# Mutating a minibinder against a BclA C-terminal domain protein

The target is a BclA C-terminal domain-containing protein from Phascolarctobacterium succinatutens, and the sequence used here may be just one domain of it.

Target sequence: MICYEKSSLNAAAVAAQSVAANAFVSFPINNLLTGVAIKHPAGSSSVSLIRGLYLVSVNADVVPAAAGNVGLQLLSTTESTSSVINGAESIVTGVADTAVNISFTTLVRVRPSCCAVNNTTSLQVQATAAATINRAAISVVKLA

The starting design is a helical minibinder of 64 residues: DNLFEFAKKILSKEDFEDFRRIIEKIKEEEELDEEQLRKLLRIFRKMSPEQVRKVMKMLVEFFN

In silico complex, binder last:
């Protein structure tokens, strides 16, 4: 029987931060960080995951810099290859200086690499347009 | 258990049975096929942001 490793993270930003289009949201506060499968240094934009299946939820209060589409999406990076996780996004039509609520939930599976003993994937929350993030949180629970 | 009591209140009967079976399969360290993963994700995406936050907290307890 393979030992099940229990890990969870709740990380937050409670002070406003300005982010450019395609830039990443930083999370200064670790409200909860348990286990060894999830790594997140406080203040990092990056959450590191080992092999496994994870439930990920993101929520934020976002103030667009300009009218038009604005939102957040989850970027996955493995061995220097980055991709947006399908369906892990919330993009809305906003107006400048009017806050919108953004949230989305996804599953992330980190698969073993062909030749590596340990495979890790980094997750980052990426802004799709310039905005001020008034508050944000990312929650991660390892399921398997 | 608080997880399944809460899930039963917020999910349809059919979604609850799927949720329960899949979560128990995960706890028993059984592999999920792609259909089970899609169902699980669909169930979570039916939840409100507040419901997701509560369920995630309960999952931490359920797996610890």
């Amino acid at each position: 029987m393979i030992c099940y490793e229990k890990s969870s993270l709740n990380a937050a930003a409670v002070a406003a931060q300005s982010v450019a289009a395609n830039a990443f949201v930083s999370f200064p506060i670790n409200n909860l960080l348990t286990g060894v499968a999830i790594k997140h240094p406080a203040g990092s934009s990056s959450v590191s995951l080992i092999r496994g299946l994870y439930l990920v939820s993101v929520n934020a209060d976002v103030v667009p810099a300009a009218a038009g589409n604005v939102g957040l999406q989850l970027l996955s990076t493995t061995e220097s290859t980055s991709s947006v996780i399908n369906g892990a996004e919330s993009i809305v039509t906003g107006v400048a200086d009017t806050a919108v609520n953004i949230s989305f939930t996804t599953l992330v599976r980190v698969r073993p690499s062909c030749c590596a003993v340990n495979n890790t994937t980094s997750l980052q929350v990426q802004a799709t347009a310039a905005a001020t993030i008034n508050r944000a949180a990312i929650s991660v629970v390892k399921l398997a | 258990d608080n997880l399944f009591e809460f899930a039963k209140k917020i999910l349809s009967k059919e979604d609850f049975e799927d949720f329960r079976r899949i979560i128990e399969k995960i706890k028993e360290e059984e592999e999920l096929d792609e259909e089970q993963l899609r169902k699980l994700l669909r169930i979570f995406r039916k939840m409100s942001p507040e419901q997701v936050r509560k369920v995630m907290k309960m999952l931490v307890e359920f797996f610890n």

The site lies mostly on the target's beta strands. It mixes hydrophobic side chains (Leu53, Leu55, Leu107, Val141 and Leu143) with small polar ones (Ser57, Ser103, Thr105 and Ser139), while loops contribute Tyr4, Lys6 and Gly87. The binder meets this surface mainly with its third and fourth helices.

Each candidate is made from the running best, initially the starting design, and compared with it. All structures and binding outcomes here are computed predictions, not measurements.

## Candidate 1: F44Y

In the prediction, F44Y appears to compromise binding severely. The binder's Phe44, in helix 3, rests against target Leu55. Tyrosine keeps that contact and reaches target Thr105, but the pose shifts, and binder Arg45 loses its hydrogen bond to the backbone of target Gly87. A hydroxyl is costly to bury without a partner, which may be why so small an addition is so disruptive.

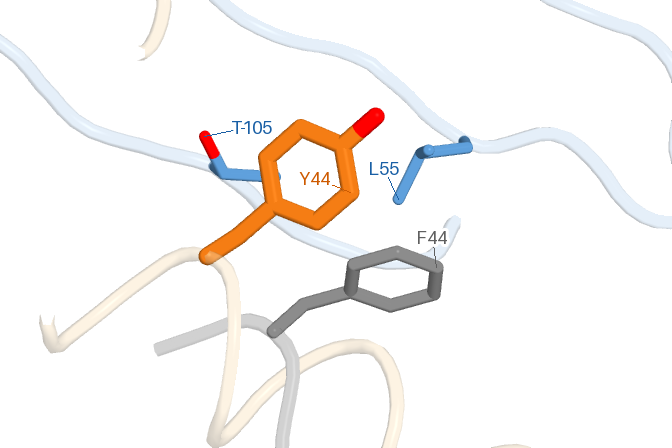
F44Y is shown with the old side chain in gray, the new one in orange, and target Leu55 and Thr105 in blue. Only one of the repeated predictions is pictured each time, with dashes for its possible hydrogen bonds; the discussion ignores those that don't recur across predictions.

## Candidate 2: I26Q

Applied to the running best, I26Q is predicted to disfavor binding. The binder's Ile26, in helix 2, lies against target Leu143. Glutamine stays there and adds hydrogen bonds to target Lys6 and the Leu143 backbone. However, the pose moves, separating binder Leu40 from target Leu107 and binder Arg45 from target Gly87. New hydrogen bonds largely replace bonds to water, so they may not repay these losses.

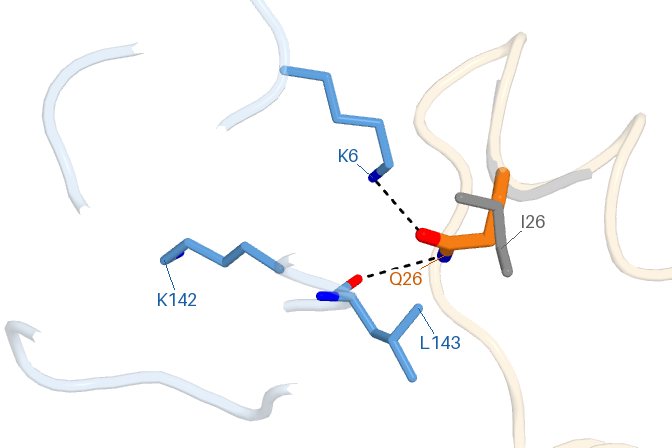
I26Q is shown near target Lys6, Lys142 and Leu143, with the old binder laid onto the new pose.

## Candidate 3: E28R

The computed binding outcome for E28R, with the running best as the point of comparison, is a gain. Neither glutamate nor arginine at this helix 2 position keeps a steady contact with the target, so the contacts do not explain the result. Reversing the charge might alter longer-range electrostatics or interactions within the binder. E28R is carried forward.

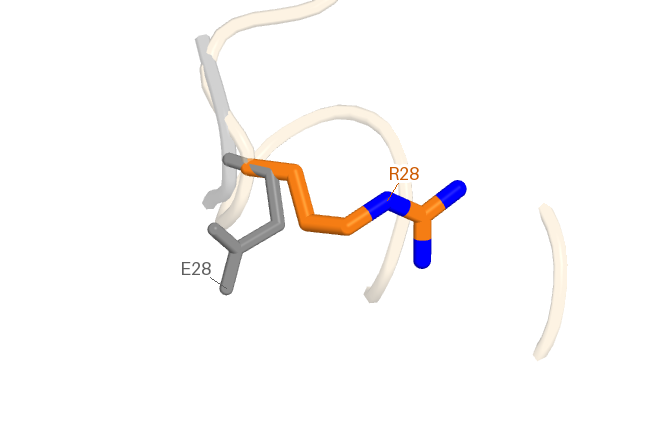
E28R is shown with no target residue close enough to be drawn.

## Candidate 4: L32Y and L59V

Should L32Y and L59V be adopted, the target is expected to be held far more weakly. The binder's loop residue Leu32 only brushes target Leu53, whereas tyrosine lies against target Leu143 and hydrogen-bonds to its backbone. In helix 4, binder Leu59 grazes target Leu55, Val141 and Leu143, and the shorter valine reaches only Val141. The pose shifts, again costing binder Arg45 its bond to target Gly87. Either mutation could be responsible, and neither is kept.

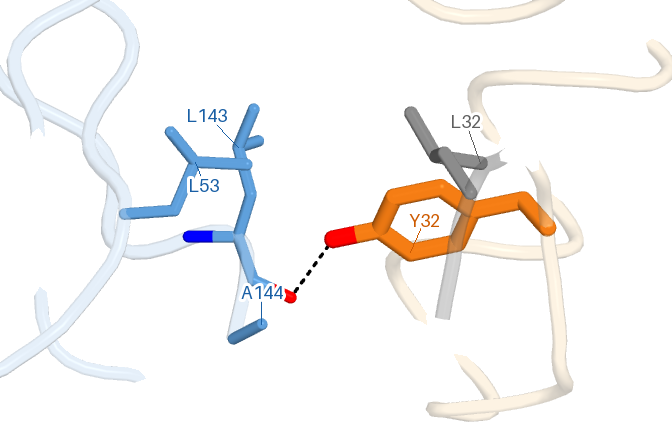
L32Y is shown with target Leu53, Leu143 and Ala144, the old binder overlaid on the new pose.

## Candidate 5: L41A and M56Q

As modelled, L41A with M56Q appears to weaken binding greatly. The binder's Leu41, in helix 3, covers target Thr106 and Leu107, and alanine retains only Leu107. Binder Met56, in helix 4, spreads across target Leu55, Ser57, Ser139, Val140 and Val141. Glutamine covers less of this patch, although it hydrogen-bonds to Ser139 and the Leu55 backbone. Binder Arg45 also loses its bonds to the target backbone. Reduced hydrophobic burial is a plausible cause, but the blame cannot be divided between the two mutations.

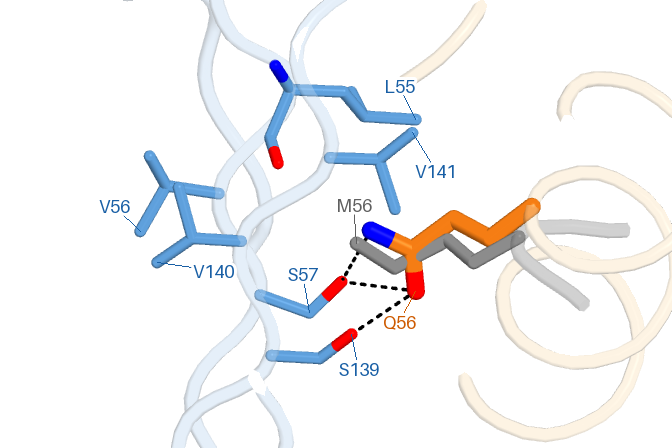
M56Q is shown among target Leu55, Val56, Ser57, Ser139, Val140 and Val141.

## Candidate 6: R53M and V60A

Applied to the running best, R53M and V60A favor binding in the prediction. Both sit in the binder's helix 4. Arg53 has no lasting target contact, but methionine settles onto target Ser57, Val58 and Asn59. Binder Val60 leans on target Val141, while alanine only skims it and target Ser8 and Leu32. Binder Leu59 now sits against Val141, and binder Leu41 reaches target Thr105.

A flexible, uncharged side chain at one position and less bulk at the other may let the helix seat better, though neither mutation is tested alone. Both join the running best.

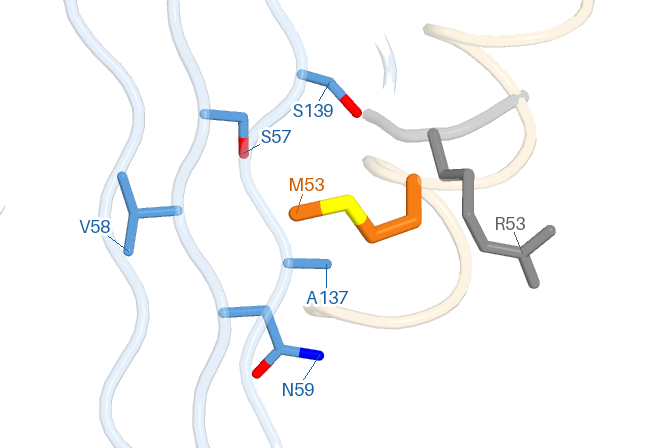
R53M is shown beside target Ser57, Val58, Asn59, Ala137 and Ser139.

## Candidate 7: I26Y and P49F

The predicted outcome for I26Y and P49F, relative to the running best, is a large loss of binding. Beforehand, binder Ile26 contacts target Leu143, and binder Pro49, early in helix 4, contacts target Ser103. With both aromatic replacements, the binder cannot be placed reliably, so there are no new contacts to interpret. One or both rings may be too bulky.

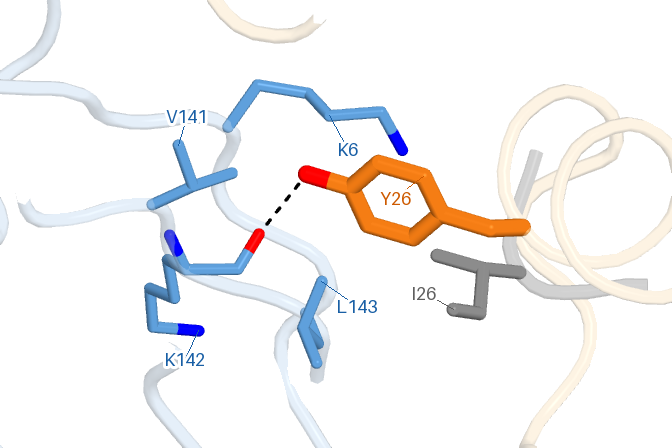
I26Y is shown with target Lys6, Val141, Lys142 and Leu143.

## Candidate 8: F63Y

Should F63Y be adopted, the predicted hold on the target becomes much weaker. The binder's Phe63, at the end of helix 4, lies against target Lys6 and Val141, and tyrosine keeps only Lys6. Farther away, binder Leu37 parts from target Leu53, and binder Met53 from target Val58. The added hydroxyl may be poorly suited to the nonpolar surface around target Val141.

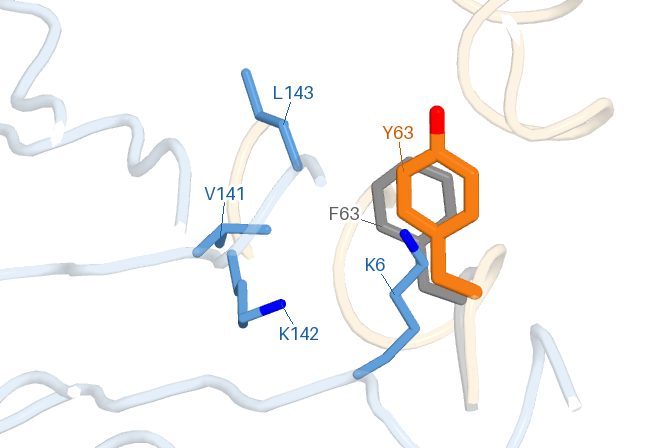
F63Y is shown next to target Lys6, Val141, Lys142 and Leu143.

## Candidate 9: I26L and P49G

In the prediction, I26L with P49G appears to be neutral. Leucine at binder position 26 preserves the hydrophobic contact with target Leu143. Glycine at binder position 49 gives up proline's contact with target Ser103 but forms a backbone hydrogen bond to target Asn59. These changes may be individually mild or may offset each other. The running best stays as it is.

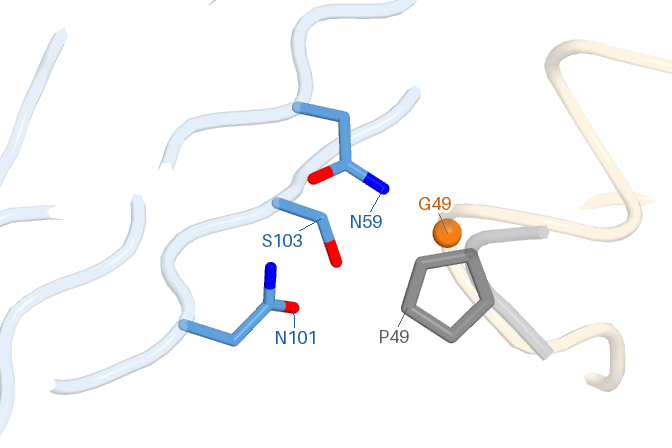
P49G is shown near target Asn59, Asn101 and Ser103.

## Candidate 10: E29G and F63L

Applied to the running best, E29G with F63L is computed to be binding-neutral. The binder's loop residue Glu29 rests on target Tyr4, a contact that glycine lacks. Leucine at binder position 63 makes only glancing contact with target Lys6, Val141 and Lys142. Set beside F63Y, this suggests that staying nonpolar matters more there than keeping a ring. The pair is not adopted.

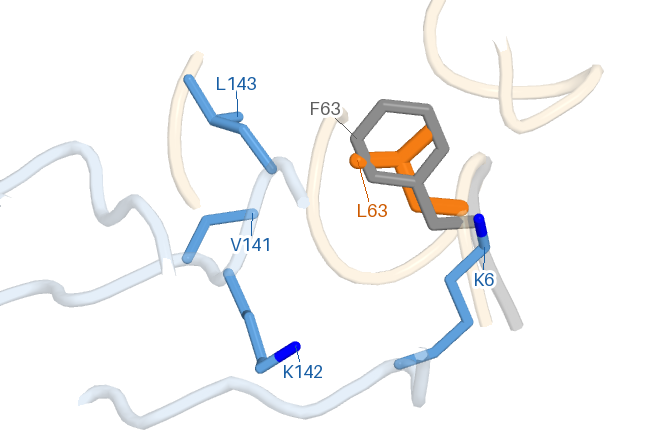
F63L is shown with target Lys6, Val141, Lys142 and Leu143.

## Candidate 11: L37A and R45Y

Against the running best, the modelled binding outcome for L37A and R45Y is a heavy loss. Both are in the binder's helix 3. Leu37 spans target Leu53 and Leu107, while alanine scarcely reaches Leu107. Binder Arg45 hydrogen-bonds to the backbone of target Gly87 and Thr105, and tyrosine keeps only the Thr105 bond. Helix 4 sheds contacts too. Lost hydrophobic cover and lost hydrogen bonding could both contribute.

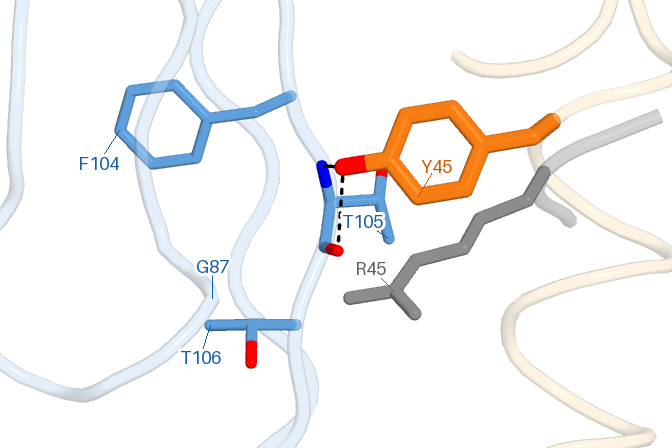
R45Y is shown beside target Gly87, Phe104, Thr105 and Thr106.

## Candidate 12: E29Y and R45S

Should E29Y and R45S be adopted, the target is predicted to be held more weakly. Tyrosine at binder position 29 keeps the contact with target Tyr4 and adds Lys6. Serine at binder position 45 loses arginine's bonds to the target backbone and makes no steady contact of its own. Serine is probably too short to bridge the gap, although its effect is not isolated here.

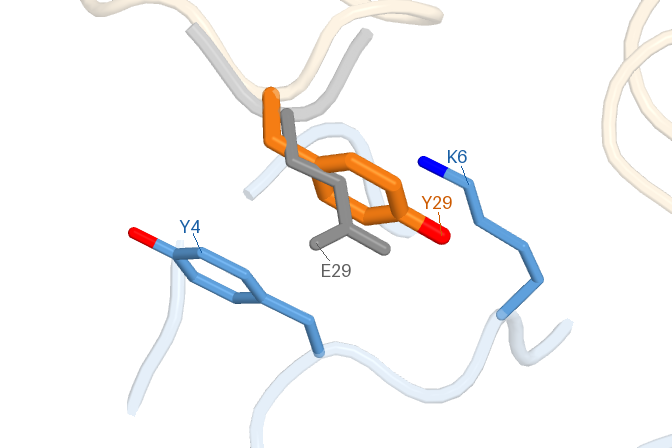
E29Y is shown with target Tyr4 and Lys6.

## Candidate 13: E29D and A60V

As computed, E29D with A60V appears to compromise binding. Aspartate at binder position 29 trades the contact with target Tyr4 for a salt bridge to target Lys6. Restoring valine at binder position 60 brings firmer contact with target Leu32, but binder Met53 leaves target Ser57 and Val58, and binder Leu41 leaves target Thr105. This partial reversal of candidate 6 fits a preference for a small residue at position 60, without proving it.

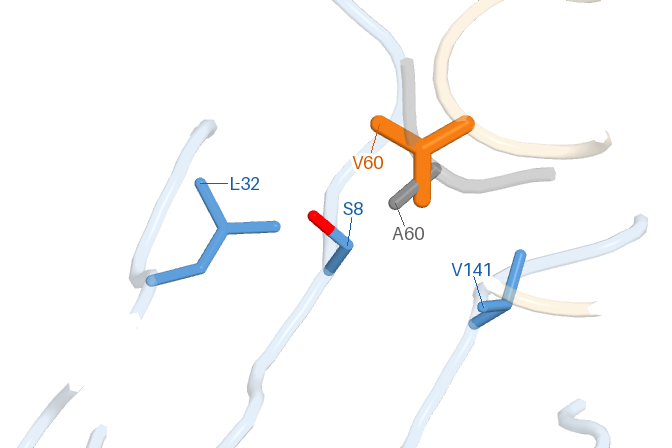
A60V is shown near target Ser8, Leu32 and Val141.

## Candidate 14: V52T

Applied to the running best, V52T is predicted to leave binding about the same. The binder's Val52, in helix 4, lightly touches target Ser57 and Thr105, as does threonine. The side chains have similar shapes, and a hydroxyl is probably easy to accommodate beside these polar neighbors. Valine stays.

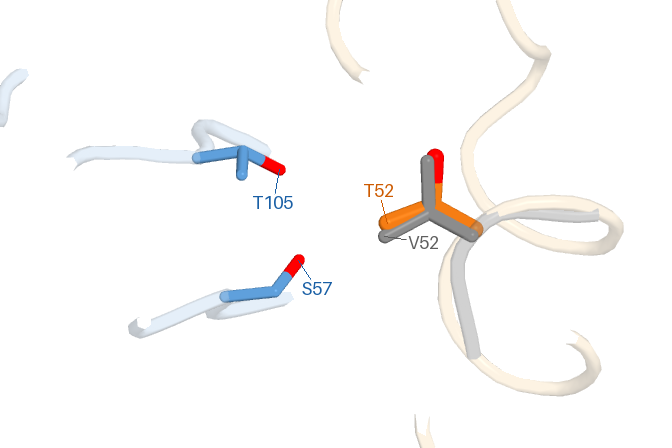
V52T is shown with target Ser57 and Thr105.

## Candidate 15: F44M and F63L

The predicted binding outcome for F44M and F63L, compared with the running best, is a gain. Methionine at binder position 44 keeps phenylalanine's contact with target Leu55 but drops Thr105. Leucine at binder position 63 replaces the ring's firmer contacts with light ones to target Lys6, Val141, Lys142 and Leu143. Binder Met56 adds target Val56, while binder Met53 loses target Ser57 and Val58.

The contacts alone do not explain the improvement, though replacing rigid rings may ease the fit. F63L is part of a neutral pair in candidate 10, which hints at a role for F44M without isolating it. Both mutations are carried forward.

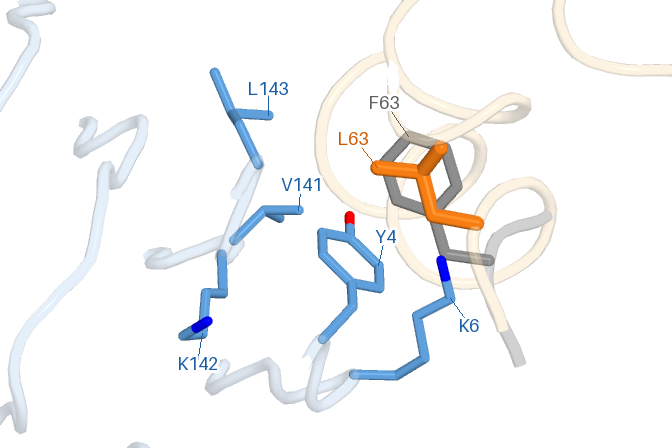
F63L is shown among target Tyr4, Lys6, Val141, Lys142 and Leu143.

## Candidate 16: L40P and R45W

Should L40P and R45W be adopted, a weaker hold on the target is expected. The binder's Leu40 just reaches target Leu143, and proline loses that touch. Tryptophan at binder position 45 keeps the hydrogen bond to the backbone of target Thr105 but not Gly87, and binder Leu37 slips off target Leu107. Proline also lacks the amide hydrogen that a mid-helix residue needs and may distort helix 3, so either mutation could be at fault.

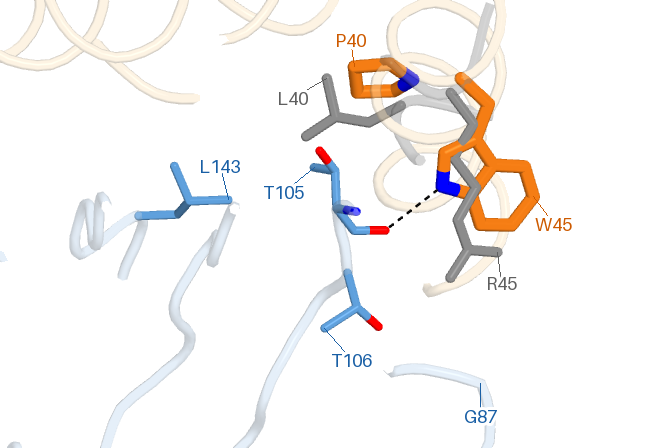
R45W and L40P are shown with target Gly87, Thr105, Thr106 and Leu143.

## Candidate 17: L37Q

In the model, L37Q appears to be neutral for binding. Glutamine at binder position 37 lies across target Leu53 and Leu107, just as leucine does. Its methylene groups may supply the contact while its amide stays within reach of water, which would make length more important here than a fully nonpolar side chain. Leucine is retained.

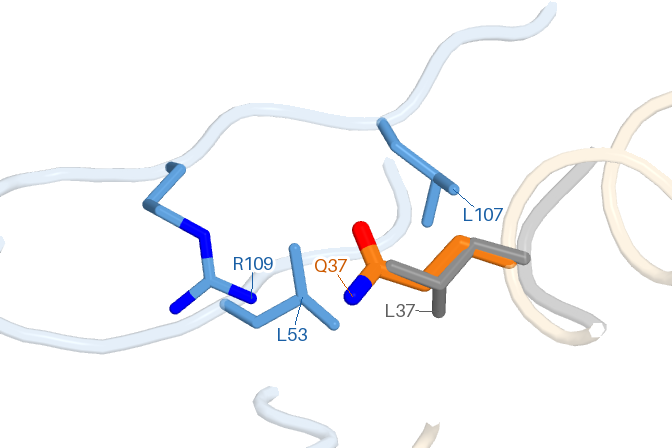
L37Q is shown beside target Leu53, Leu107 and Arg109.

## Candidate 18: E29G and L37Q

Applied to the running best, E29G with L37Q is predicted to be binding-neutral. Binder Gln37 again preserves the contacts with target Leu53 and Leu107. Binder Glu29 by now both touches target Tyr4 and forms a salt bridge with target Lys6, whereas glycine merely grazes Tyr4. A new backbone hydrogen bond between binder Asn64 and target Lys6 may compensate, or the salt bridge may be worth little. Neither mutation is kept.

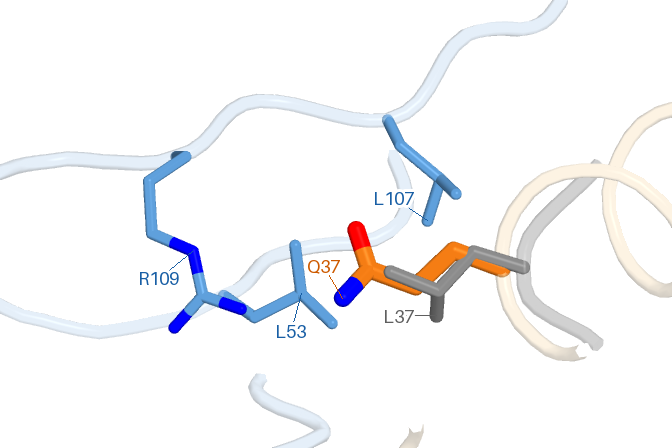
L37Q is shown in this candidate with target Leu53, Leu107 and Arg109.

## The overall best design

Candidate 15 is the overall best, carrying E28R, F44M, R53M, V60A and F63L. It is predicted to bind far better than the starting design, and its interface is modelled with confidence.

Final sequence: DNLFEFAKKILSKEDFEDFRRIIEKIKREEELDEEQLRKLLRIMRKMSPEQVMKVMKMLAEFLN

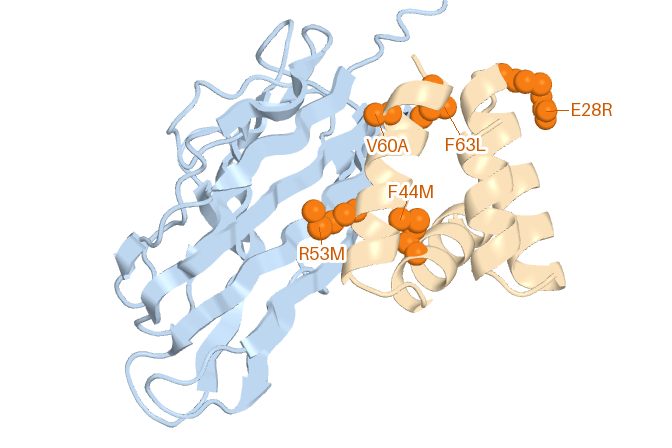
The whole final complex is shown with the target in pale blue, the binder in pale orange, and the side chains that differ from the start as orange spheres.

## What this target wants from a binder

The predictions favor a largely aliphatic face on helices 3 and 4, laid across the target's strands. In helix 3, binder Leu37 covers target Leu53 and Leu107, binder Leu41 meets target Thr105 and Thr106, and binder Met44 sits on target Leu55. In helix 4, binder Met56 spans the strands bearing target Leu55 and Val141, flanked by binder Met53 on target Asn59 and binder Leu59 on target Val141. Binder Arg45 adds long-reaching hydrogen bonds to the backbone of target Gly87 and Thr105. Every candidate that replaces it fares worse, although each carries a second mutation.

Around this core, the predictions favor isoleucine or leucine at binder position 26, alanine at 60 and a nonpolar residue at 63, with much of that evidence coming from paired mutations. Arginine is preferred to glutamate at 28 despite making no steady contact. Glycine at 29 or 49, glutamine at 37 and threonine at 52 are tolerated in the combinations tried.

The predictions argue against tyrosine at binder positions 44 and 63 and glutamine at 26. Less directly, they discourage alanine at 37 or 41, proline at 40, glutamine at 56, and the pairs I26Y with P49F and L32Y with L59V. Overall, they favor preserving the hydrophobic fit and the reach of binder Arg45 over adding polar contacts that disturb them.